# Side-chain swaps in a minibinder against a Sphingobacterium PqqD family protein

The starting design was a 71-residue minibinder that lay against its target, a PqqD family protein from Sphingobacterium, through an N-terminal loop, one strand and two helices.

Target sequence: MKLRGDLQLRKLGDDHILVFPGQDQLDVSKVYTFNETAVQIWLELQGKEFNVESVTAVLLDYYEVEEIEAEKDAAKLVKQFEKQGFLI

Starting binder sequence: HNSPSVYRRYFIFIVDFPPPRNERGVEIAIPIIKKALIERLRKKGTLSPKSLAQAEEILEIVRGRLLRALQ

Structure prediction before any mutation:
Amino acid sequence: MKLRGDLQLRKLGDDHILVFPGQDQLDVSKVYTFNETAVQIWLELQGKEFNVESVTAVLLDYYEVEEIEAEKDAAKLVKQFEKQGFLI
Amino acid sequence: HNSPSVYRRYFIFIVDFPPPRNERGVEIAIPIIKKALIERLRKKGTLSPKSLAQAEEILEIVRGRLLRALQ
């Protein structure tokens, strides 16, 4: 799976807001706020083929977190990205 | 890369607003989104003149996007 290439993050305090710059948007009734961890994951995944294991590796590489917790959170994140239409 | 940092679980917060059908609808949606962004900044303790300016820049981008979607 890959992230859509047309999605942009804009800084808002310590968070970022996901903004869709193109005209081919599926859901115009939502704006998404990403915290620092969500942004870190997003930046590492851009332009890459990935899966739950890839996201788990990003968490383990950047943070002090147990592998089981990282895998659980990675799986939830991928499901959320899929539900919200961020994947191609 | 740097040494591992203390883990804060990822968080994605969704701001829902009524889907605009015309330019009036876009103008109604903007204050709803603004209120949500300001509440997020307040909750995080990051509300400031700088972050308010960031919010206004985001709202102009969102306004333009919503208007484009009407076409």

The binder's loop ran along the target's helices, and its strand, I12 to D16, paired with the target strand around V31 and T33. Its helices covered target L12, I17, V19 and V31, while binder R40 and K44 formed salt bridges with target D15.

All structures and effects on binding were computed, and none was measured. Each variant was compared with the parent sequence, meaning the best design at that point.

## Q to F at position 54 and I to E at position 58

In the second helix, Q54 touched target K11 and L12 and hydrogen-bonded to the G13 backbone, while I58 rested on target R10, L12 and I17. With these swaps, predicted binding got far worse. No reliable pose emerged. Burying a carboxylate against nonpolar side chains was a plausible cause, although the two swaps were not separated.

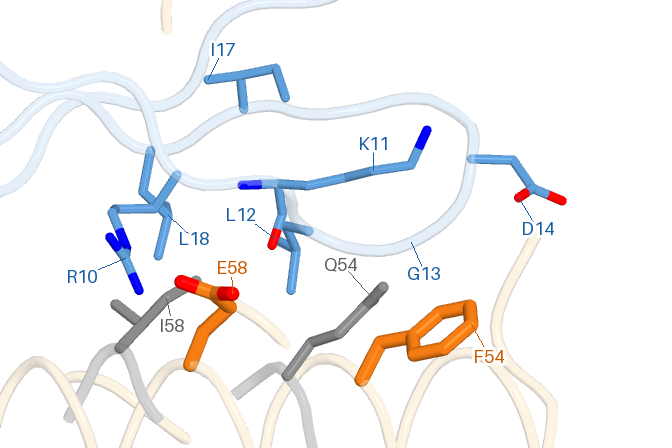
Positions 58 (I to E) and 54 (Q to F) near target R10, L12 and I17, with old side chains in gray, new ones in orange and target residues in blue. Dashes in these pictures mark polar contacts in a single prediction; the description keeps to bonds found in a majority of the models.

## R to E at position 8, F to L at position 17 and K to L at position 44

Loop residue R8 made a backbone hydrogen bond to target T37, F17 covered target V28 to V31, and K44 paired with target D15. The binder with these swaps was predicted to underperform the parent sequence. Its pose shifted, E8 made no steady contact, L17 kept only a backbone hydrogen bond to target S29, and L44 lost the salt bridge. Reduced packing and charge pairing may both have contributed.

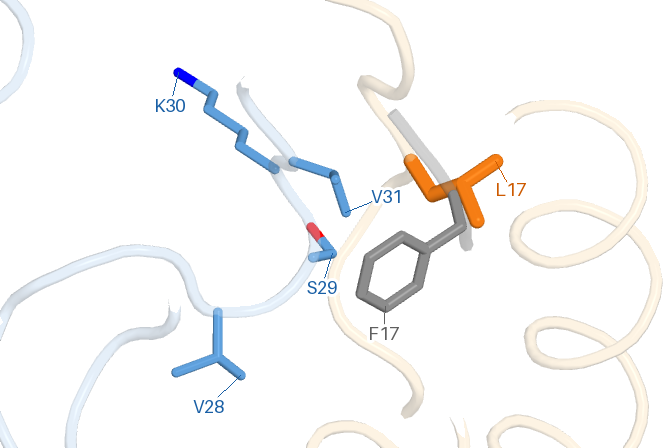
F to L at position 17, beside target V28 to V31.

## F to V at position 13 and I to E at position 33

Strand residue F13 lay against target T33 and paired with its backbone, and I33, in the first helix, touched target V31. Given both swaps, the variant was expected to fall far short of the parent sequence in binding. It could not be placed with confidence. Valine offered less packing surface, and glutamate probably suited the nonpolar target V31 poorly.

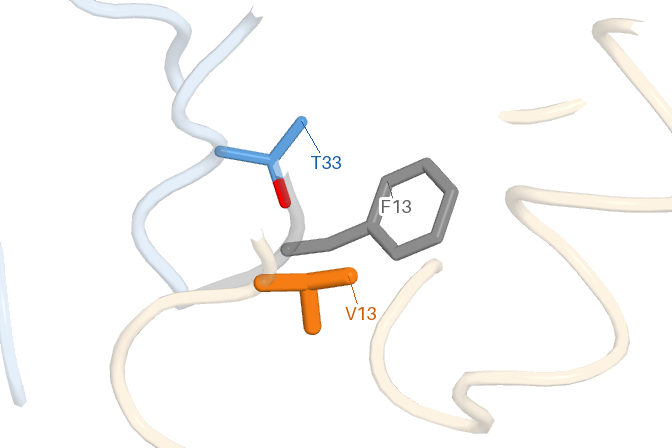
F to V at position 13, beside target T33.

## I to W at position 33 and A to I at position 55

I33 sat on target V31, while A55, in the second helix, scarcely reached target L12. The double swap severely compromised predicted affinity. No dependable pose was available to explain this, though tryptophan may have been too bulky for the space beside target V31.

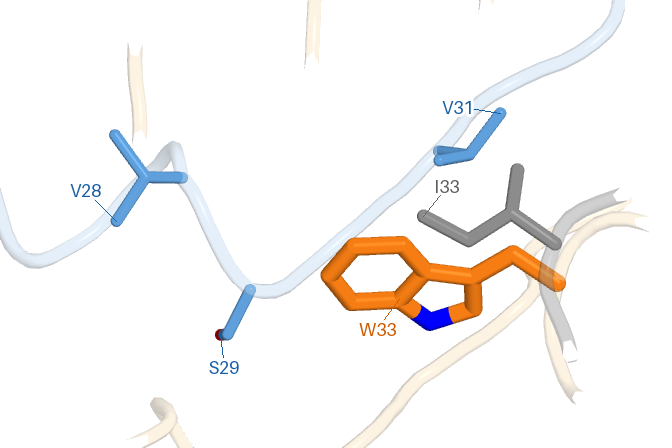
I to W at position 33, near target V28, S29 and V31.

## F to Y at positions 13 and 17 and L to N at position 66

F13 contacted target T33, F17 spanned target V28 to V31, and L66, late in the second helix, touched target V28. The variant was predicted to keep roughly the affinity of the parent sequence, which was retained. Y13 preserved its contacts, Y17 traded some packing for a hydrogen bond to the target V28 backbone, and N66 only grazed that residue. Contacts in the N-terminal loop also rearranged, so gains and losses may have cancelled.

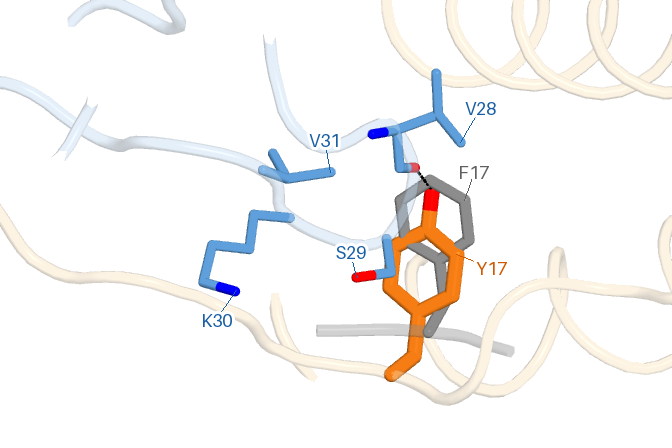
F to Y at position 17, beside target V28 to V31.

## V to Y at position 15 and L to F at position 41

Strand residue V15 paired with the backbone of target V31, and L41, in the first helix, touched target L12. Modelled binding of this variant was weaker than that of the parent sequence. Both new residues kept those contacts, but packing on target T33, V28 and K11 was lost elsewhere in the binder. The larger rings may have disturbed the neighbouring fit.

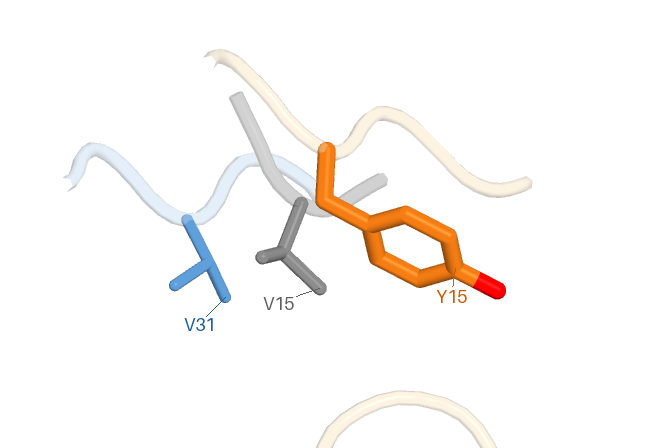
V to Y at position 15, beside target V31.

## Y to N at position 7 and A to L at position 55

Loop residue Y7 lay among target L59, Y63, V65 and E69 and hydrogen-bonded to D73, whereas A55 hardly touched target L12. With this pair, predicted binding got better, and the variant became the parent sequence. N7 had no steady contact, but L55 packed against target L12, and binder F11 gained target T37, D73 and L77. The added nonpolar packing probably outweighed the loss of the tyrosine.

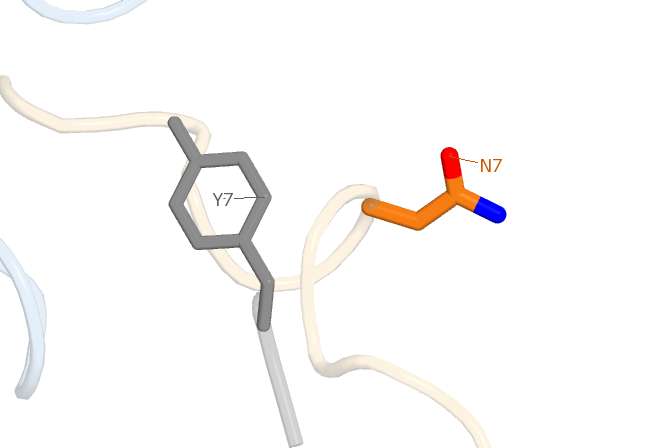
Y to N at position 7, with the old binder laid onto the new pose and no target residue near enough to draw.

## N to D at position 2, I to V at position 12 and K to A at position 44

N2, near the terminus, had no stable partner. I12 filled a pocket of target Y32, F34, L77, Q80 and F81, and K44 paired with target D15. The resulting binder underperformed the parent sequence in the predictions. D2 and A44 made no steady contact, and V12 only brushed target Y32, T33 and F34. An underfilled pocket and a missing salt bridge were the likely costs.

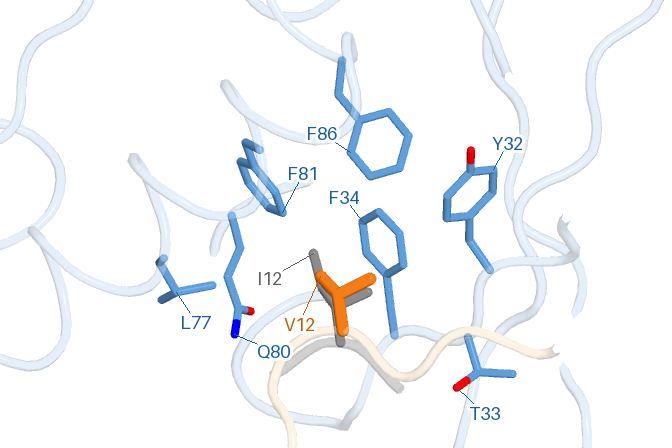
I to V at position 12, among target Y32, F34, L77 and F81.

## D to E at position 16, K to R at position 44 and R to M at position 65

D16 and K44 formed salt bridges with target K30 and D15, respectively. R65, in the second helix, touched target F20 and Q25 and hydrogen-bonded to the F20 backbone. Given these swaps, the variant was expected to surpass the parent sequence in binding, and all three were carried forward. E16 touched target K30 without a salt bridge, R44 kept the bridge to target D15, and M65 lay on target V19 and F20. Methionine may have suited that nonpolar patch better, but its effect was not isolated.

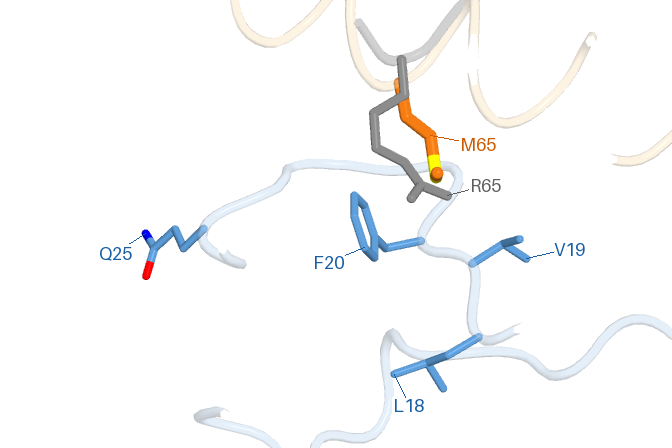
R to M at position 65, near target V19, F20 and Q25.

## F to Q at position 17 and S to L at position 51

F17, just past the strand, covered target V28 to V31, and S51, in the second helix, skimmed target L12 and G13. The swaps sharply compromised computed affinity. Q17 hydrogen-bonded to the target backbone but packed only against S29. L51 reached target L12, while binder L37 lost target L12 and I17. Both removal of the ring and crowding by the new leucine could have mattered.

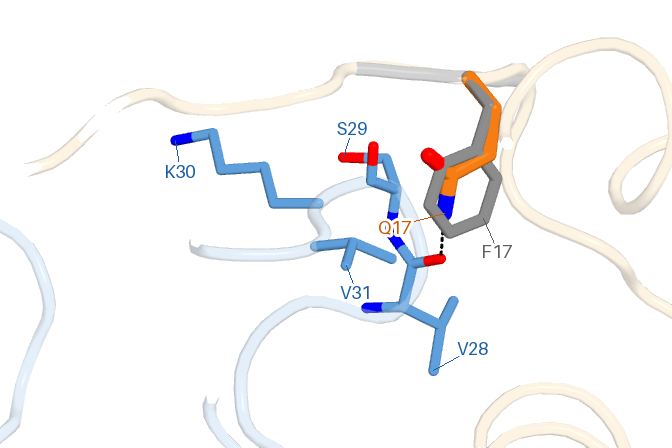
F to Q at position 17, beside target V28 to V31.

## Y to W at position 10, F to L at position 11 and L to F at position 37

In the loop, Y10 grazed target N35 and F11 rested on target T37, D73 and L77. L37, in the first helix, touched target L12 and I17. The variant was predicted to lose much affinity. W10 remained peripheral, L11 lost target D73 and L77, and F37 reached target V31 as binder I33 lost it. This suggested too little bulk at position 11, too much at position 37, or both.

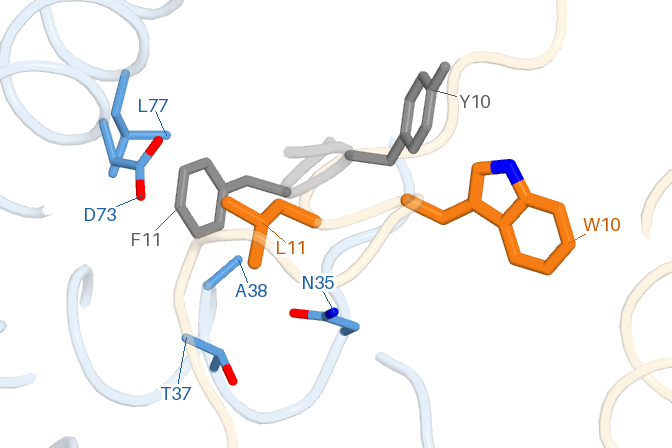
Positions 11 (F to L) and 10 (Y to W), near target N35, T37, D73 and L77.

## Q to H at position 54 and I to P at position 58

Q54 contacted target L12 and the G13 backbone, and I58 lay on target R10, L12 and I17. Computed binding was far weaker than that of the parent sequence. H54 lost the hydrogen bond and barely reached target L12, while P58 retained only target I17. Proline, which lacks a backbone amide hydrogen, probably also strained the helix.

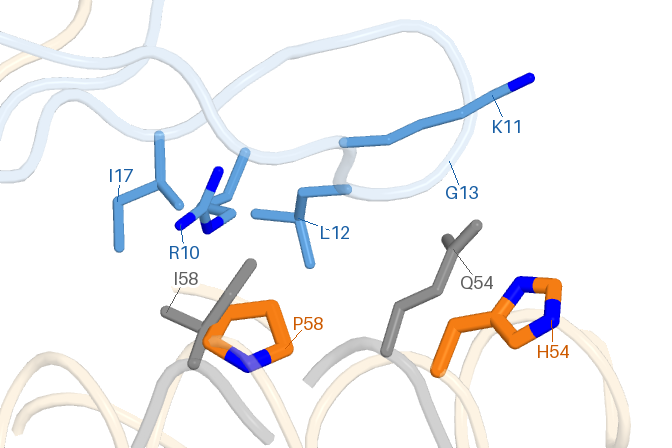
Positions 58 (I to P) and 54 (Q to H), near target R10, L12, G13 and I17.

## I to Y at position 58 and L to I at position 66

I58 occupied the patch formed by target R10, L12 and I17, and L66 touched target V28. Here, predicted binding got much worse. Y58 contacted target I17, V19 and V31 instead, and I66 scarcely met target V28. Several other packing contacts disappeared, suggesting that the ring did not fit where isoleucine had.

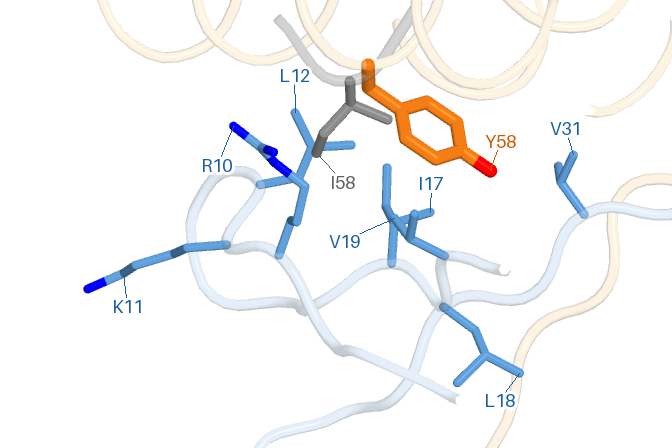
I to Y at position 58, near target R10, L12, I17, V19 and V31.

## N to Y at position 7 and Y to D at position 10

Loop residues N7 and Y10 each made only glancing contact with target N35. The binder with both swaps was predicted to outbind the parent sequence and replaced it. The restored Y7 packed against target T37, L59, Y63 and V65 and hydrogen-bonded to D73. D10 hydrogen-bonded to target N35, and binder V6 and R8 gained backbone hydrogen bonds. Together, the swaps appeared to anchor the loop more firmly.

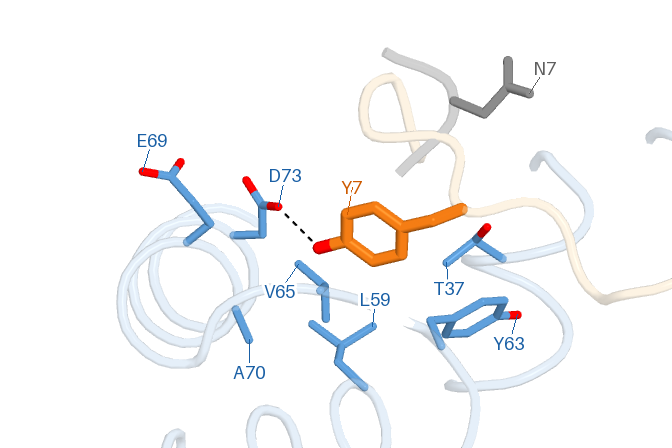
N to Y at position 7, near target T37, L59, Y63, V65 and D73, with the old binder laid onto the new pose.

## I to R at position 33 and R to Q at position 40

In the first helix, I33 touched target V31 and R40 paired with target D15. Given these swaps, binding was expected to fall far short of that of the parent sequence. No trustworthy pose was obtained. Arginine probably put a charge on a nonpolar contact, and neutral glutamine could not have kept the salt bridge.

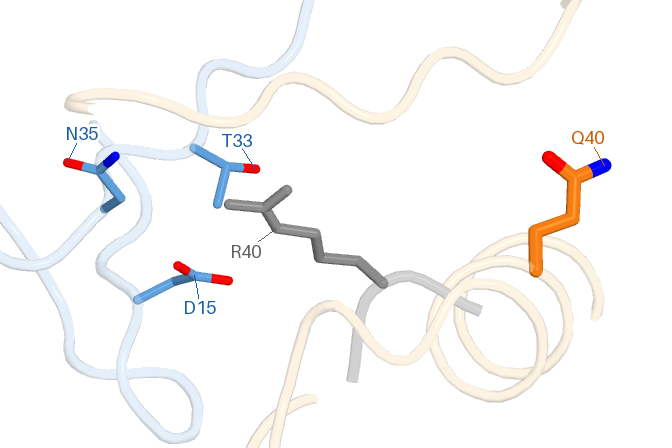
R to Q at position 40, near target D15, T33 and N35, with the variant laid onto the earlier design's pose.

## M to F at position 65 and A to Y at position 69

Toward the end of the second helix, M65 lay on target V19 and F20, and A69 just reached target V28. The two swaps compromised predicted affinity. F65 kept target F20 but lost V19, while Y69 packed against target V28. A rigid ring may have followed this surface less well than methionine, though the contacts gave no clear explanation.

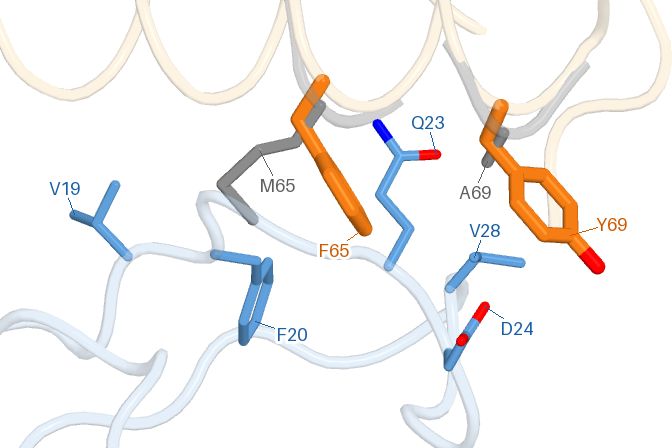
Positions 65 (M to F) and 69 (A to Y), near target V19, F20 and V28.

## R to K at position 9, V to I at position 15 and P to L at position 19

Loop residue R9 formed salt bridges with target E69 and D73, V15 paired with target V31, and P19, beyond the strand, touched target S29. The variant was predicted to keep about the same affinity and was not carried forward. K9 bridged only to target E69, I15 preserved the backbone pairing, and L19 added target V28. The largely conserved chemistry probably left little net change.

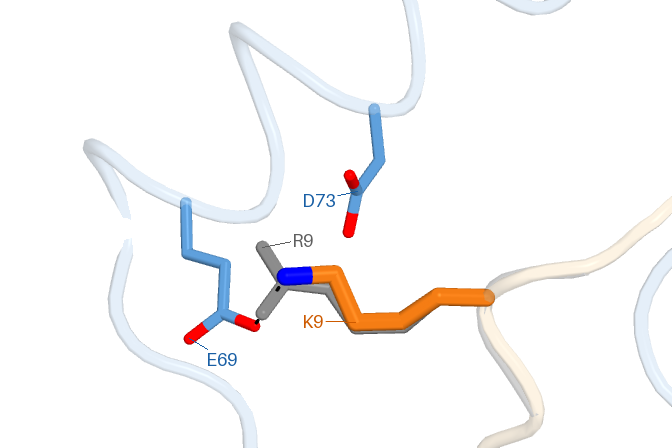
R to K at position 9, beside target E69 and D73.

## I to F at positions 12 and 33

I12 sat among target Y32, F34, L77 and F81, and I33 rested on target V31. Modelled binding of this variant was far weaker than that of the parent sequence. F12 additionally reached target Q80, Q84 and F86, and F33 kept target V31, but binder F17 lost its packing on target V28, K30 and V31. The extra bulk may have gained local contacts at the expense of the wider fit.

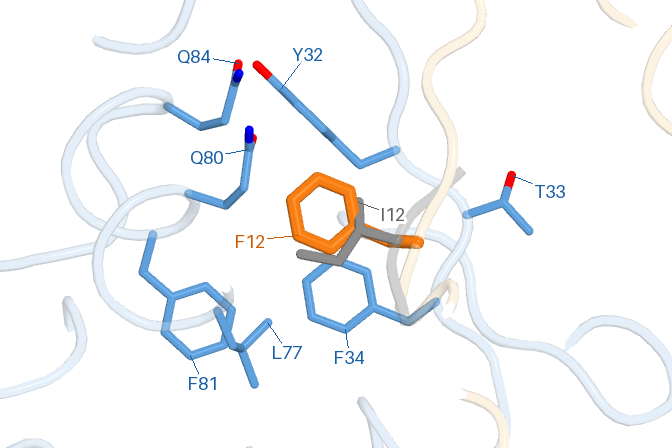
I to F at position 12, among target Y32, F34, L77, F81 and Q84.

## The final design and what the target favored

The best design was the variant with N to Y at position 7 and Y to D at position 10, and it was predicted to bind far better than the start. It also carried D to E at position 16, K to R at position 44, A to L at position 55 and R to M at position 65. Position 7 had returned to its starting tyrosine.

Final binder sequence: HNSPSVYRRDFIFIVEFPPPRNERGVEIAIPIIKKALIERLRKRGTLSPKSLAQLEEILEIVRGMLLRALQ

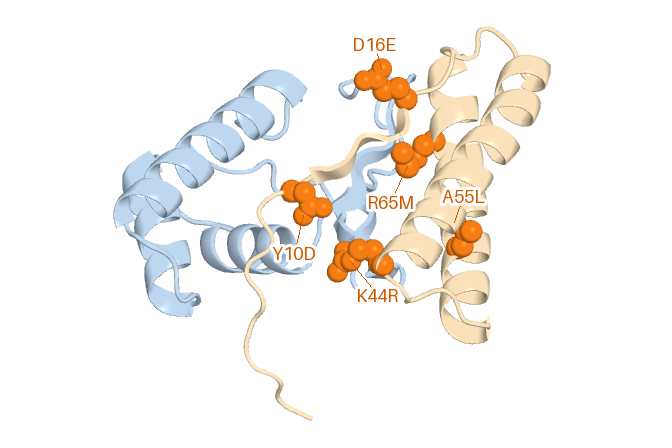
The final complex, with the target in pale blue, the binder in pale orange and side chains that differ from the start as orange spheres.

Because every variant combined swaps, preferences at single positions remained inferences. The predictions favored a binder strand paired with target V31 and T33, with isoleucine at position 12 in the adjacent pocket and aromatic rings at positions 11, 13 and 17. In the loop, they favored Y7 together with D10, and a positive residue at position 9 facing target E69 and D73.

On the helices, the predictions favored medium-sized aliphatic side chains at positions 33, 37, 41, 55 and 58 over target L12, I17 and V31, with flexible methionine at position 65 on target V19 and F20. Preferred polar partners were glutamine at position 54 for the target G13 backbone and positive residues at positions 40 and 44 for target D15. The changes to avoid were charges or large rings at positions 33 and 58, proline in the second helix, a smaller or larger residue at position 12, and loss of the rings or the salt bridges to target D15.